Student: The target is a neutral zinc metallopeptidase from Herbidospora, possibly just one domain of it.

Its sequence is MRSCPEYSTTIEDFLTAQNYLREGAECLDATWTSFFKKAKLPFRKPGMEFISKPTKTRACGNMDGFWGGAYCQDTQGLVVLVDGWMLEYEGTPFLFYVLAHEYGHHVQQRSGIIKAHYKLMPKSTKAAYKWHARLELQADCLSGAFLRSIWASTGRDSHDWQQLLTYIKEDMGDPTHGGGKSRAAWTDRGFKAGSPSVCNTYKAPASQVA

The starting antibody Fv is VH: EVQLVESGGGLIQPGGSLRLSCVVSGFTISVYVMSWIRQAPGKGLEWVSVIYPNGRTNYADSVKGRFTISRDSSQNTLYLQMNSLRAEDTAVYYCARRHRRTFAWGQGTLVTVSS VL: DIQMTQSPSPLSASVGDRVTITCQASQDISYYLNWYQQKPGKAPKLLIHDASSLEAGVPSRFSGSGSGTDFTFTISSLQPEDIATYYCQQLGTVPYTFGGGTKVEIK

The two are predicted to dock like this:
């Protein structure tokens, strides 16, 4: 298991949060570069931008009305919005969860999953939303697998993990990302396995991706 | 539905102690930022204390050292232990949950500190 | 601590009037400003979050604008049920300070 730098304390401002996320991104880069090398697949690091308010971004254009993170396949870049509430929620794992989720989309891009996803997308809006949830839940599962790899280095325990899952379950569900229960379950599945091998949301029954 | 119900207010002499409770429902208390906010009669709102999901706390200078915020996740209850009460602590005390940039409020409980 | 200067302090207006209340922050607080309505004997009710976003069920006559340090709350046509005290609150950093309040009364 790759060890990442220990993150100690309160993230109280944008510069501290940005440095924290840059360190997490370096760990993500190393982890996934190693994974792709073992799989004998080419890999390039994503672009990264950290913003403190909705603004125009190089990777994703205008981010008005947005919170959390985004991945933009045409630029292969990710953006994380670090705003007031993220600075108050001192759960180090939540900031890494957001970053690792968006990085998971880059993994999906580099492995050909995003191309296949849109090629097979249903035409109806309702079916397309349900199909899209499988992509997002896979990114959650990939995020969980990464969080497992750093958990010991952050000094966090199983209580901290259950707190993160509870927040995801209660607050993170929507029609295009999956219900909060599904998001928490897939994140936990990746964490418990410590491996992307359990993250095939496209073969999962509808009840698990609803 | 999110609900917050405060209790434990009453009449107390200066120097006394009270413990306020706020029972919450519709959410898990330990994963949200919880606050106490007060309002003296005829006055504006004053932030008192906060507890974060990781257990870190912070206090207004006027109550630091005298008040302690805490929670019991098994009972979904927020507490405010108020010691060394002063006349200026007389107020309605509100329990509030922060959810991102919004607050959900309880109905408040009155604390009167008077000889 | 961030100081929130709210004006006017009391305000009298007639039914149907446009009412404007301002808040000024001593430091840049981005969009992190809430507006509350408080009726006598009741808890504050959140009307607007993030300076301009209406809470669900809040009438469209209420609006907010601004960013940075200068913020405006508007009631486009005052109704009798709008008699209350209105507060702004910054959420950029602890302590989450409030404005002094504006009591709105009908003439």
């Amino acid at each position: 298991m790759r060890s990442c730098p220990e993150y100690s304390t309160t993230i109280e401002d944008f510069l501290t949060a940005q440095n924290y996320l840059r360190e997490g991104a370096e760990c993500l880069d190393a982890t996934w570069t190693s994974f792709f090398k073992k799989a004998k697949l080419p890999f390039r690091k994503p672009g990264m931008e950290f913003i403190s308010k909705p603004t125009k971004t190089r990777a994703c254009g205008n981010m008005d009305g947005f919170w959390g993170g985004a991945y933009c396949q045409d630029t292969q870049g990710l953006v994380v919005l670090v705003d007031g509430w993220m600075l108050e929620y001192e759960g180090t794992p939540f900031l890494f969860y957001v970053l690792a989720h968006e990085y998971g989309h880059h993994v999906q891009q580099r492995s050909g999953i995003i191309k296949a996803h849109y090629k097979l997308m249903p035409k109806s809006t309702k079916a397309a939303y349900k199909w899209h949830a499988r992509l997002e839940l896979q990114a959650d599962c990939l995020s969980g697998a990464f969080l497992r790899s750093i958990w010991a280095s952050t000094g966090r325990d199983s209580h901290d993990w259950q707190q993160l899952l509870t927040y995801i379950k209660e607050d993170m569900g929507d029609p295009t990302h999956g219900g909060g229960k599904s998001r928490a379950a897939w994140t936990d599945r990746g964490f418990k396995a410590g491996s992307p091998s359990v993250c095939n949301t496209y073969k999962a029954p509808a009840s698990q991706v609803a | 539905e999110v609900q917050l119900v405060e209790s434990g207010g009453g009449l107390i002499q200066p120097g006394g102690s009270l413990r306020l409770s706020c029972v919450v429902s519709g959410f898990t208390i330990s994963v949200y930022v919880m606050s106490w906010i007060r309002q003296a009669p005829g006055k504006g709102l004053e932030w008192v204390s906060v507890i974060y999901p990781n257990g870190r706390t912070n206090y207004a200078d006027s109550v630091k050292g005298r008040f302690t915020i805490s929670r019991d996740s098994s009972q979904n209850t927020l507490y405010l232990q108020m010691n060394s009460l002063r006349a200026e602590d007389t107020a309605v005390y509100y329990c509030a949950r922060r959810h991102r940039r919004t607050f959900a409020w309880g109905q408040g409980t009155l604390v009167t500190v008077s000889s | 601590d961030i100081q929130m200067t709210q004006s006017p302090s009391p305000l009298s207006a007639s039914v149907g009037d446009r009412v404007t209340i301002t808040c000024q922050a001593s430091q840049d607080i981005s969009y992190y400003l809430n507006w509350y309505q408080q009726k006598p004997g009741k808890a504050p009710k959140l009307l607007i979050h993030d300076a301009s976003s209406l809470e669900a069920g809040v009438p469209s006559r209420f609006s907010g604008s601004g960013s940075g340090t200068d913020f405006t709350f508007t009631i486009s046509s005052l109704q009798p049920e709008d008699i209350a005290t209105y507060y702004c609150q910054q959420l950029g950093t602890v302590p989450y300070t409030f404005g002094g309040g504006t009591k709105v009364e009908i003439k």

Where is the site?

Tutor: It spans helical residues around target E88 and E170, plus nearby loops, numbering each chain sequentially. All structures and outcomes here are computed predictions, not measurements.

Student: What does the first step, VH R98Q/VL Y31F/VL Y96W, do?

Tutor: It ranks lower than the start. VH R98 loses the charge that paired with target E88, VL Y96 loses its hydroxyl beside E88, and VL Y31, against target P54, also loses a hydroxyl. No reliable pose emerges to show which matters.

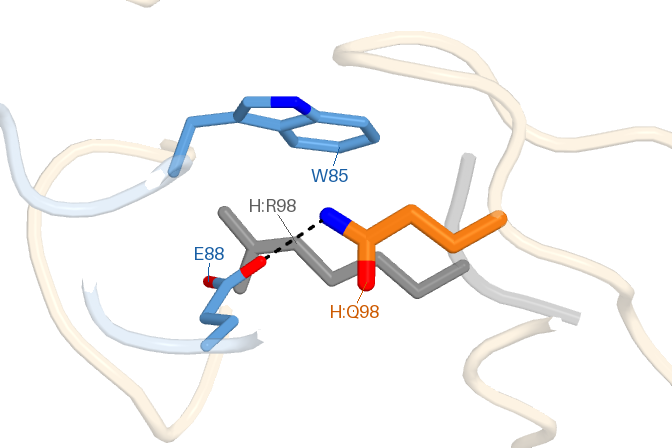
VH R98Q near target W85 and E88, with the old side chain gray, the new orange and target residues blue. Here and below, any dashes link polar atoms that lie close in one sampled model; the discussion ignores those that don't recur across predictions.

Student: And VH F27D/VL L91F?

Tutor: The calculation disfavors it. VH F27 only grazes target E170 and VL L91 has no lasting contact, so with the variant's placement uncertain, contacts offer no explanation.

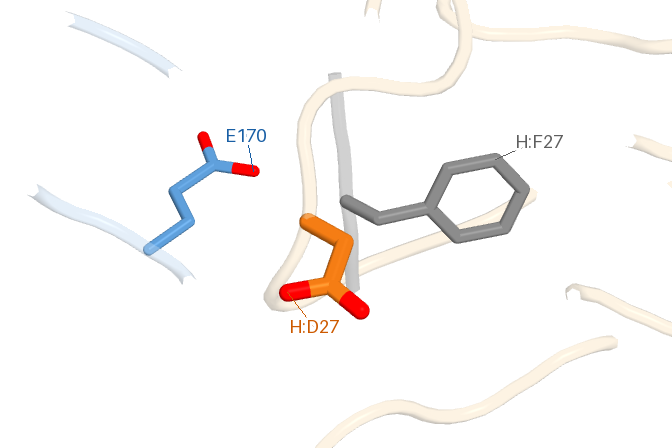
VH F27D near target E170.

Student: What about VH F27P/R56Y?

Tutor: It is predicted to be harmful. Tyrosine cannot reproduce the salt bridges from VH R56 to target E12 and E90, and proline may distort CDR-H1. Without a dependable pose, both are inferences.

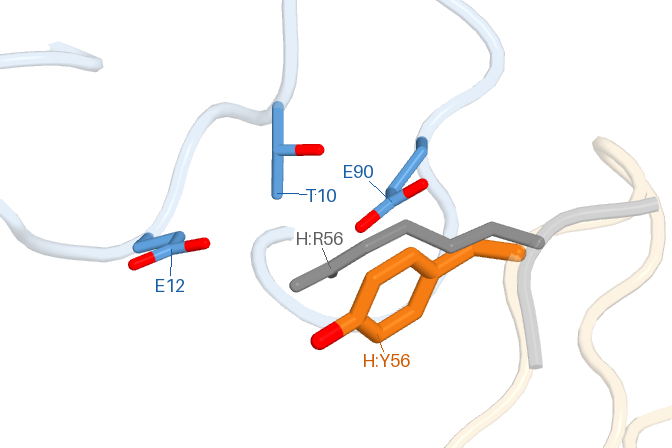
VH R56Y near target T10, E12 and E90, with the variant laid onto the parent's pose.

Student: How does VH N54Q/R100Y fare?

Tutor: It ranks lower, with no settled pose. VH N54 hydrogen-bonds to target E90, while VH R100 lies against target W67 and W85 and pairs with D171. Tyrosine might pack there but lacks the charge.

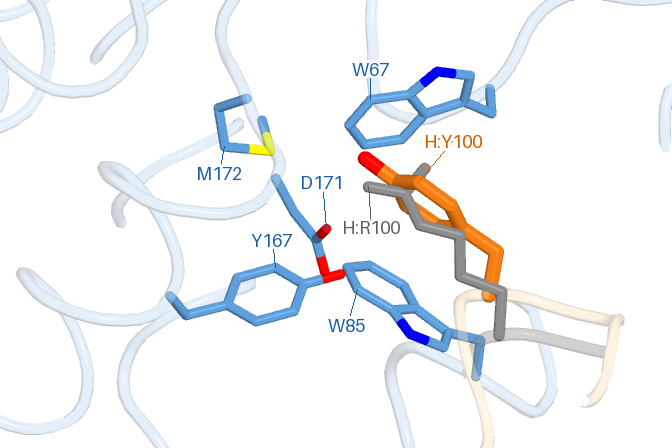
VH R100Y near target W67, W85 and D171.

Student: And VH R56K/H99R?

Tutor: The modelled interface improves greatly, making this the parent. In CDR-H3, VH R99 turns histidine's hydrogen bond with target D171 into a salt bridge. VH K56 keeps neither of arginine's bridges to target E12 and E90, so R99 is the likelier contributor, though it is not isolated.

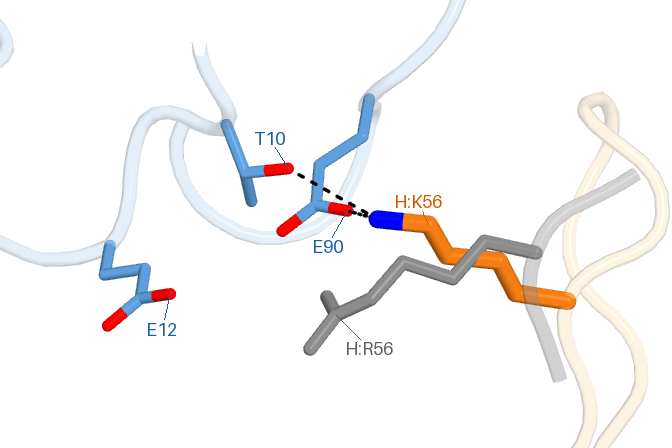
VH R56K near target T10, E12 and E90.

Student: What comes of VH T28N/VL Y32S?

Tutor: It is strongly disfavored, and cannot be placed reliably. VH T28 touches target T166 and hydrogen-bonds to E170. VL Y32 rests on target D83 and bonds to the S52 backbone, a reach serine probably lacks.

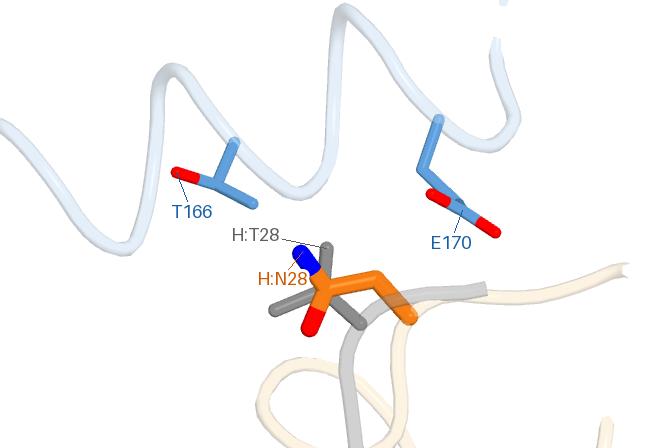
VH T28N near target T166 and E170.

Student: And VH V33S/VL G92D/VL V94Q?

Tutor: This ranks far higher and becomes the parent. All three had little or no contact. Now VH S33 and VL Q94 hydrogen-bond to target E88, and VL D92 forms a salt bridge with target K53. Elsewhere, VH R101 and VL Y31 gain bonds to the target backbone. Matching polar partners to charged residues plausibly helps, but the credit is shared.

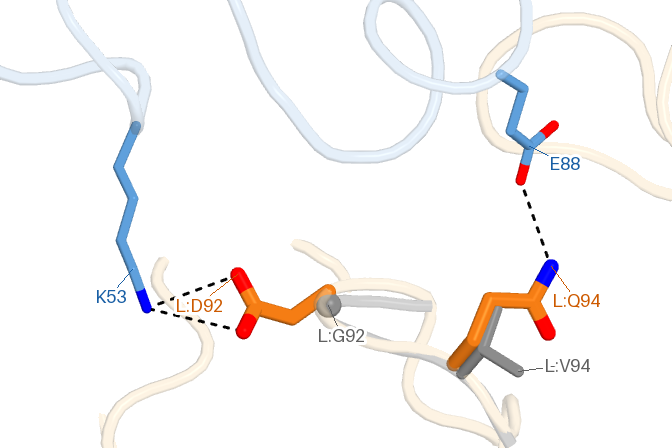
VL G92D and V94Q near target K53 and E88, with the old binder laid onto the new pose.

Student: What about VH N54L/VH R101N/VL D28W?

Tutor: The modelled interface deteriorates. VH L54 gives up hydrogen bonds to target E90. VH N101, shorter and neutral, loses the bridge to target D83 and the bond to F66's backbone. VL W28 merely brushes target K53, where aspartate's backbone made a hydrogen bond.

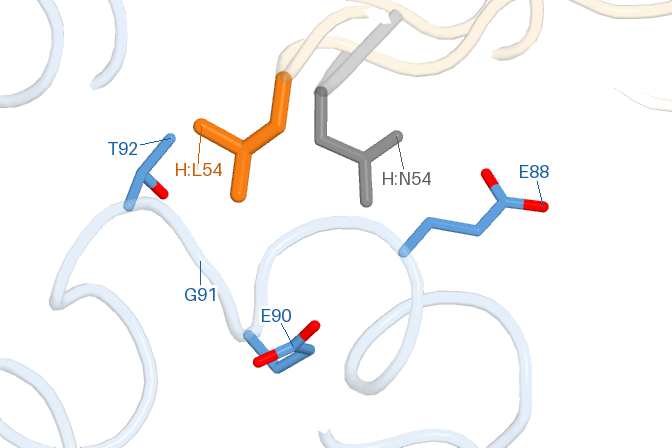
VH N54L near target E88, E90, G91 and T92.

Student: And VH V31Y/VH R98K/VL I29V?

Tutor: It is predicted to be highly deleterious, with no trustworthy pose. VH V31 fits against target T166, Y167 and E170, where tyrosine may be too large. VH K98 keeps the charge but may not match arginine's fit against target W85 and E88. VL I29 hardly reaches target K53.

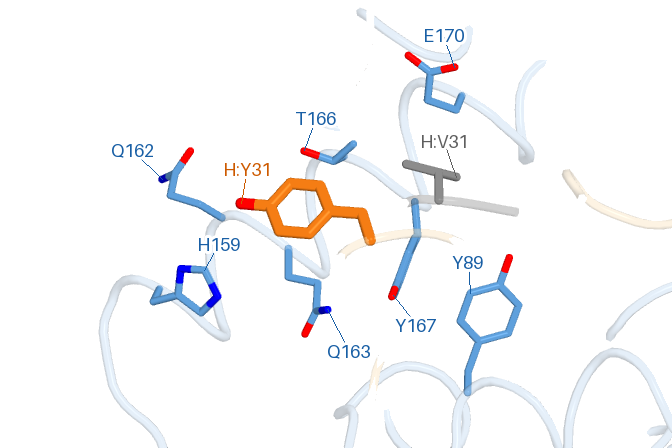
VH V31Y near target Y89, Q163, T166, Y167 and E170.

Student: How about VH T28D/R101L?

Tutor: It ranks far lower. VH D28 touches target T166 and keeps its backbone bond to E170, but loses threonine's side-chain bond and brings acid near acid. VH L101 abandons target D83 and F66, and neighboring VH R100 loses its bridge to target D171.

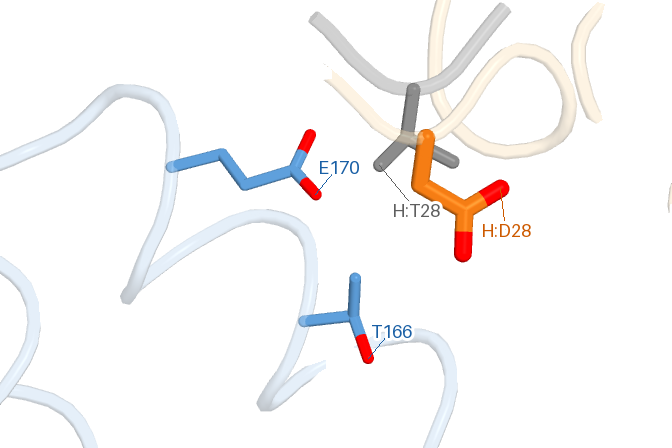
VH T28D near target T166 and E170.

Student: And VH Y32H/R101W?

Tutor: The calculation disfavors it. VH H32 gains contact, lying against target Y167 and D171 and bonding to E170. However, VH W101 trades the target D83 bridge for contact with W67, and VH R100 loses its D171 bridge, although VH R97 gains one. The added packing apparently does not compensate.

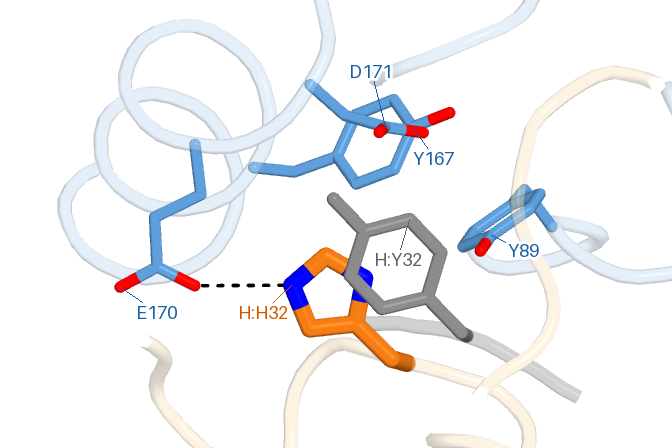
VH Y32H near target Y89, Y167, E170 and D171.

Student: What does VH Y52R/R100N give?

Tutor: It is predicted to be harmful. VH R52 stays against target E88 and adds a bridge to E12. VH N100 still touches target W67 and W85 but loses its bonds to D171, suggesting that packing alone is insufficient here. VH K56 also loses a bridge it had acquired to target E90.

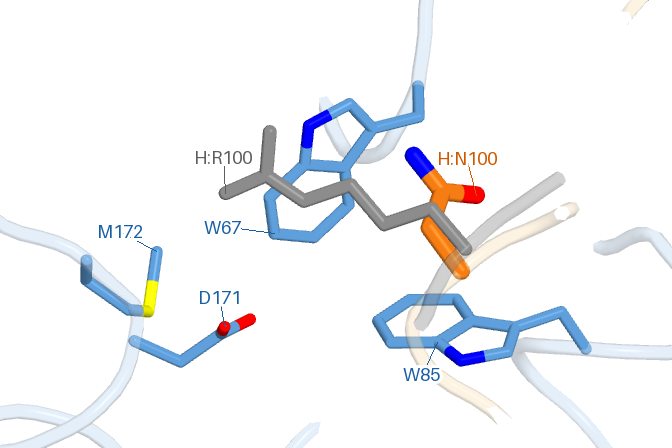
VH R100N near target W67, W85, D171 and M172.

Student: And VH K56H/R101N?

Tutor: This is heavily disfavored, and its placement is unresolved. VH K56 pairs with target E90 and VH R101 with target D83. Mostly neutral histidine and neutral asparagine would probably sustain neither bridge.

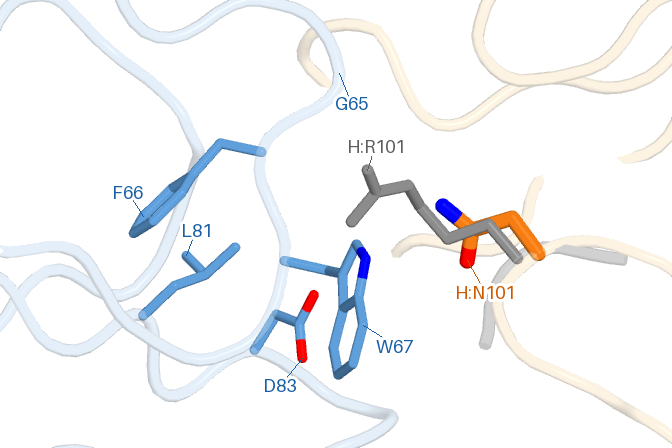
VH R101N near target F66, W67 and D83, with the variant laid onto the parent's pose.

Student: What about VH Y52K/N54G?

Tutor: It is predicted to be beneficial and becomes the parent. In CDR-H2, VH K52 preserves tyrosine's contact with target E88 and adds a salt bridge to E90. VH G54 surrenders asparagine's hydrogen bonds to E90, perhaps leaving room for the lysine, though their effects cannot be separated.

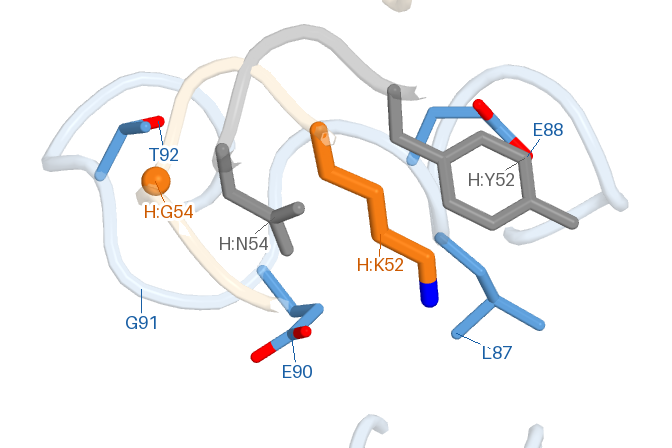
VH N54G and Y52K near target E88, E90, G91 and T92.

Student: And VH G54D/VL D92L?

Tutor: The modelled interface deteriorates sharply. Where glycine made little contact, VH D54 presses a negative charge against target E90. VL L92 loses the bridge to target K53 and only skims G84. Both repulsion and lost attraction could contribute.

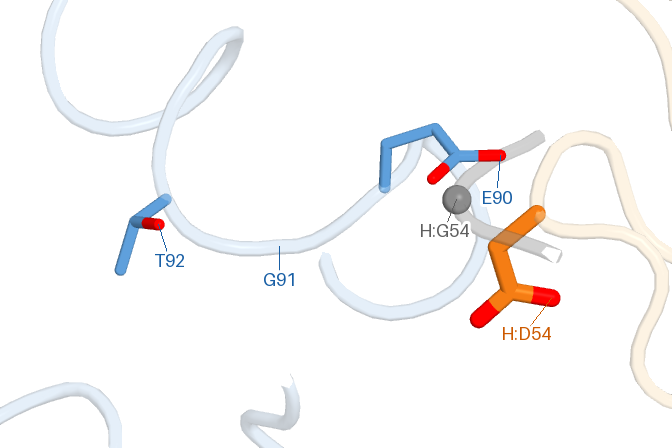
VH G54D near target E90, G91 and T92.

Student: How does VH Y32L/VH R101P/VL S30D do?

Tutor: It ranks much lower. In this parent VH Y32 lies against target Y167 and hydrogen-bonds to E170, and leucine loses that bond and most of the packing. VH P101 drops the target D83 bridge, though VH R100 picks one up. VL D30, like serine, scarcely meets target K53 and P54.

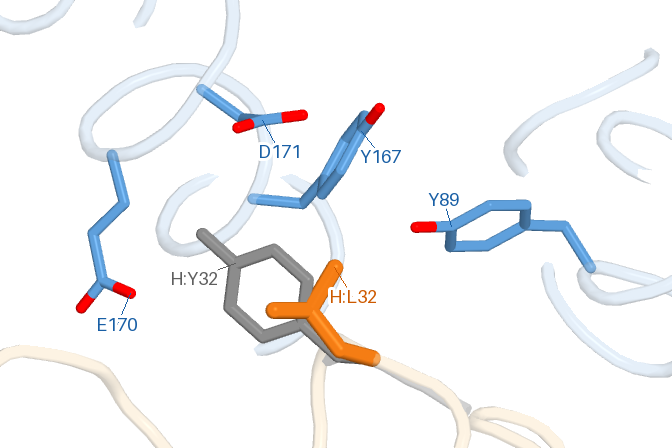
VH Y32L near target Y89, Y167, E170 and D171.

Student: Which design is best overall?

Tutor: The one carrying VH V33S/Y52K/N54G/R56K/H99R and VL G92D/V94Q. It ranks far above the start, with a confidently predicted interface.

Its sequence is VH: EVQLVESGGGLIQPGGSLRLSCVVSGFTISVYSMSWIRQAPGKGLEWVSVIKPGGKTNYADSVKGRFTISRDSSQNTLYLQMNSLRAEDTAVYYCARRRRRTFAWGQGTLVTVSS VL: DIQMTQSPSPLSASVGDRVTITCQASQDISYYLNWYQQKPGKAPKLLIHDASSLEAGVPSRFSGSGSGTDFTFTISSLQPEDIATYYCQQLDTQPYTFGGGTKVEIK

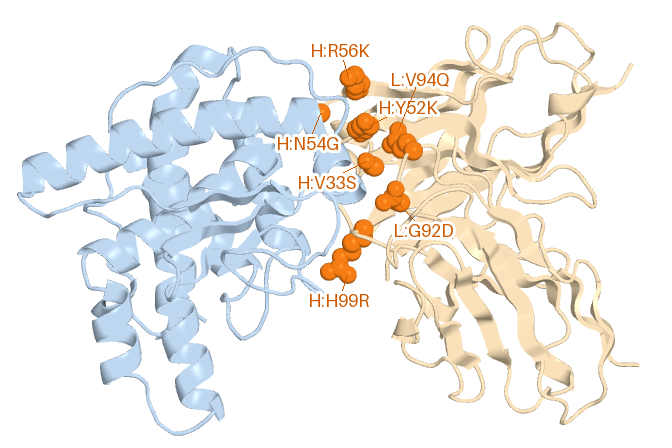
The final complex, with the target pale blue, the binder pale orange and side chains differing from the start as orange spheres.

Student: So what does this target want from a binder?

Tutor: The predictions favor positive charge facing its acidic residues. Arginines at VH 98 to 101 meet target E88, D171 and D83, with R98 and R100 also lying against target tryptophans. Lysines at VH 52 and 56 meet target E90, beside a small glycine at VH 54. Target K53 instead suits an acid, VL D92.

They also favor hydrogen-bonding side chains: VH S33, VL Q94 and VL Y96 around target E88, and VH T28 and Y32 at target E170. Compact VH V31 packs against target T166 and Y167, and VL Y31 and Y32 against target P54.

Replacements always came in groups, so individual roles remain inferred. Still, the predictions argue against replacing VH R98, R100 or R101, putting acids beside target E90 or E170, and trading polar partners for hydrophobic side chains.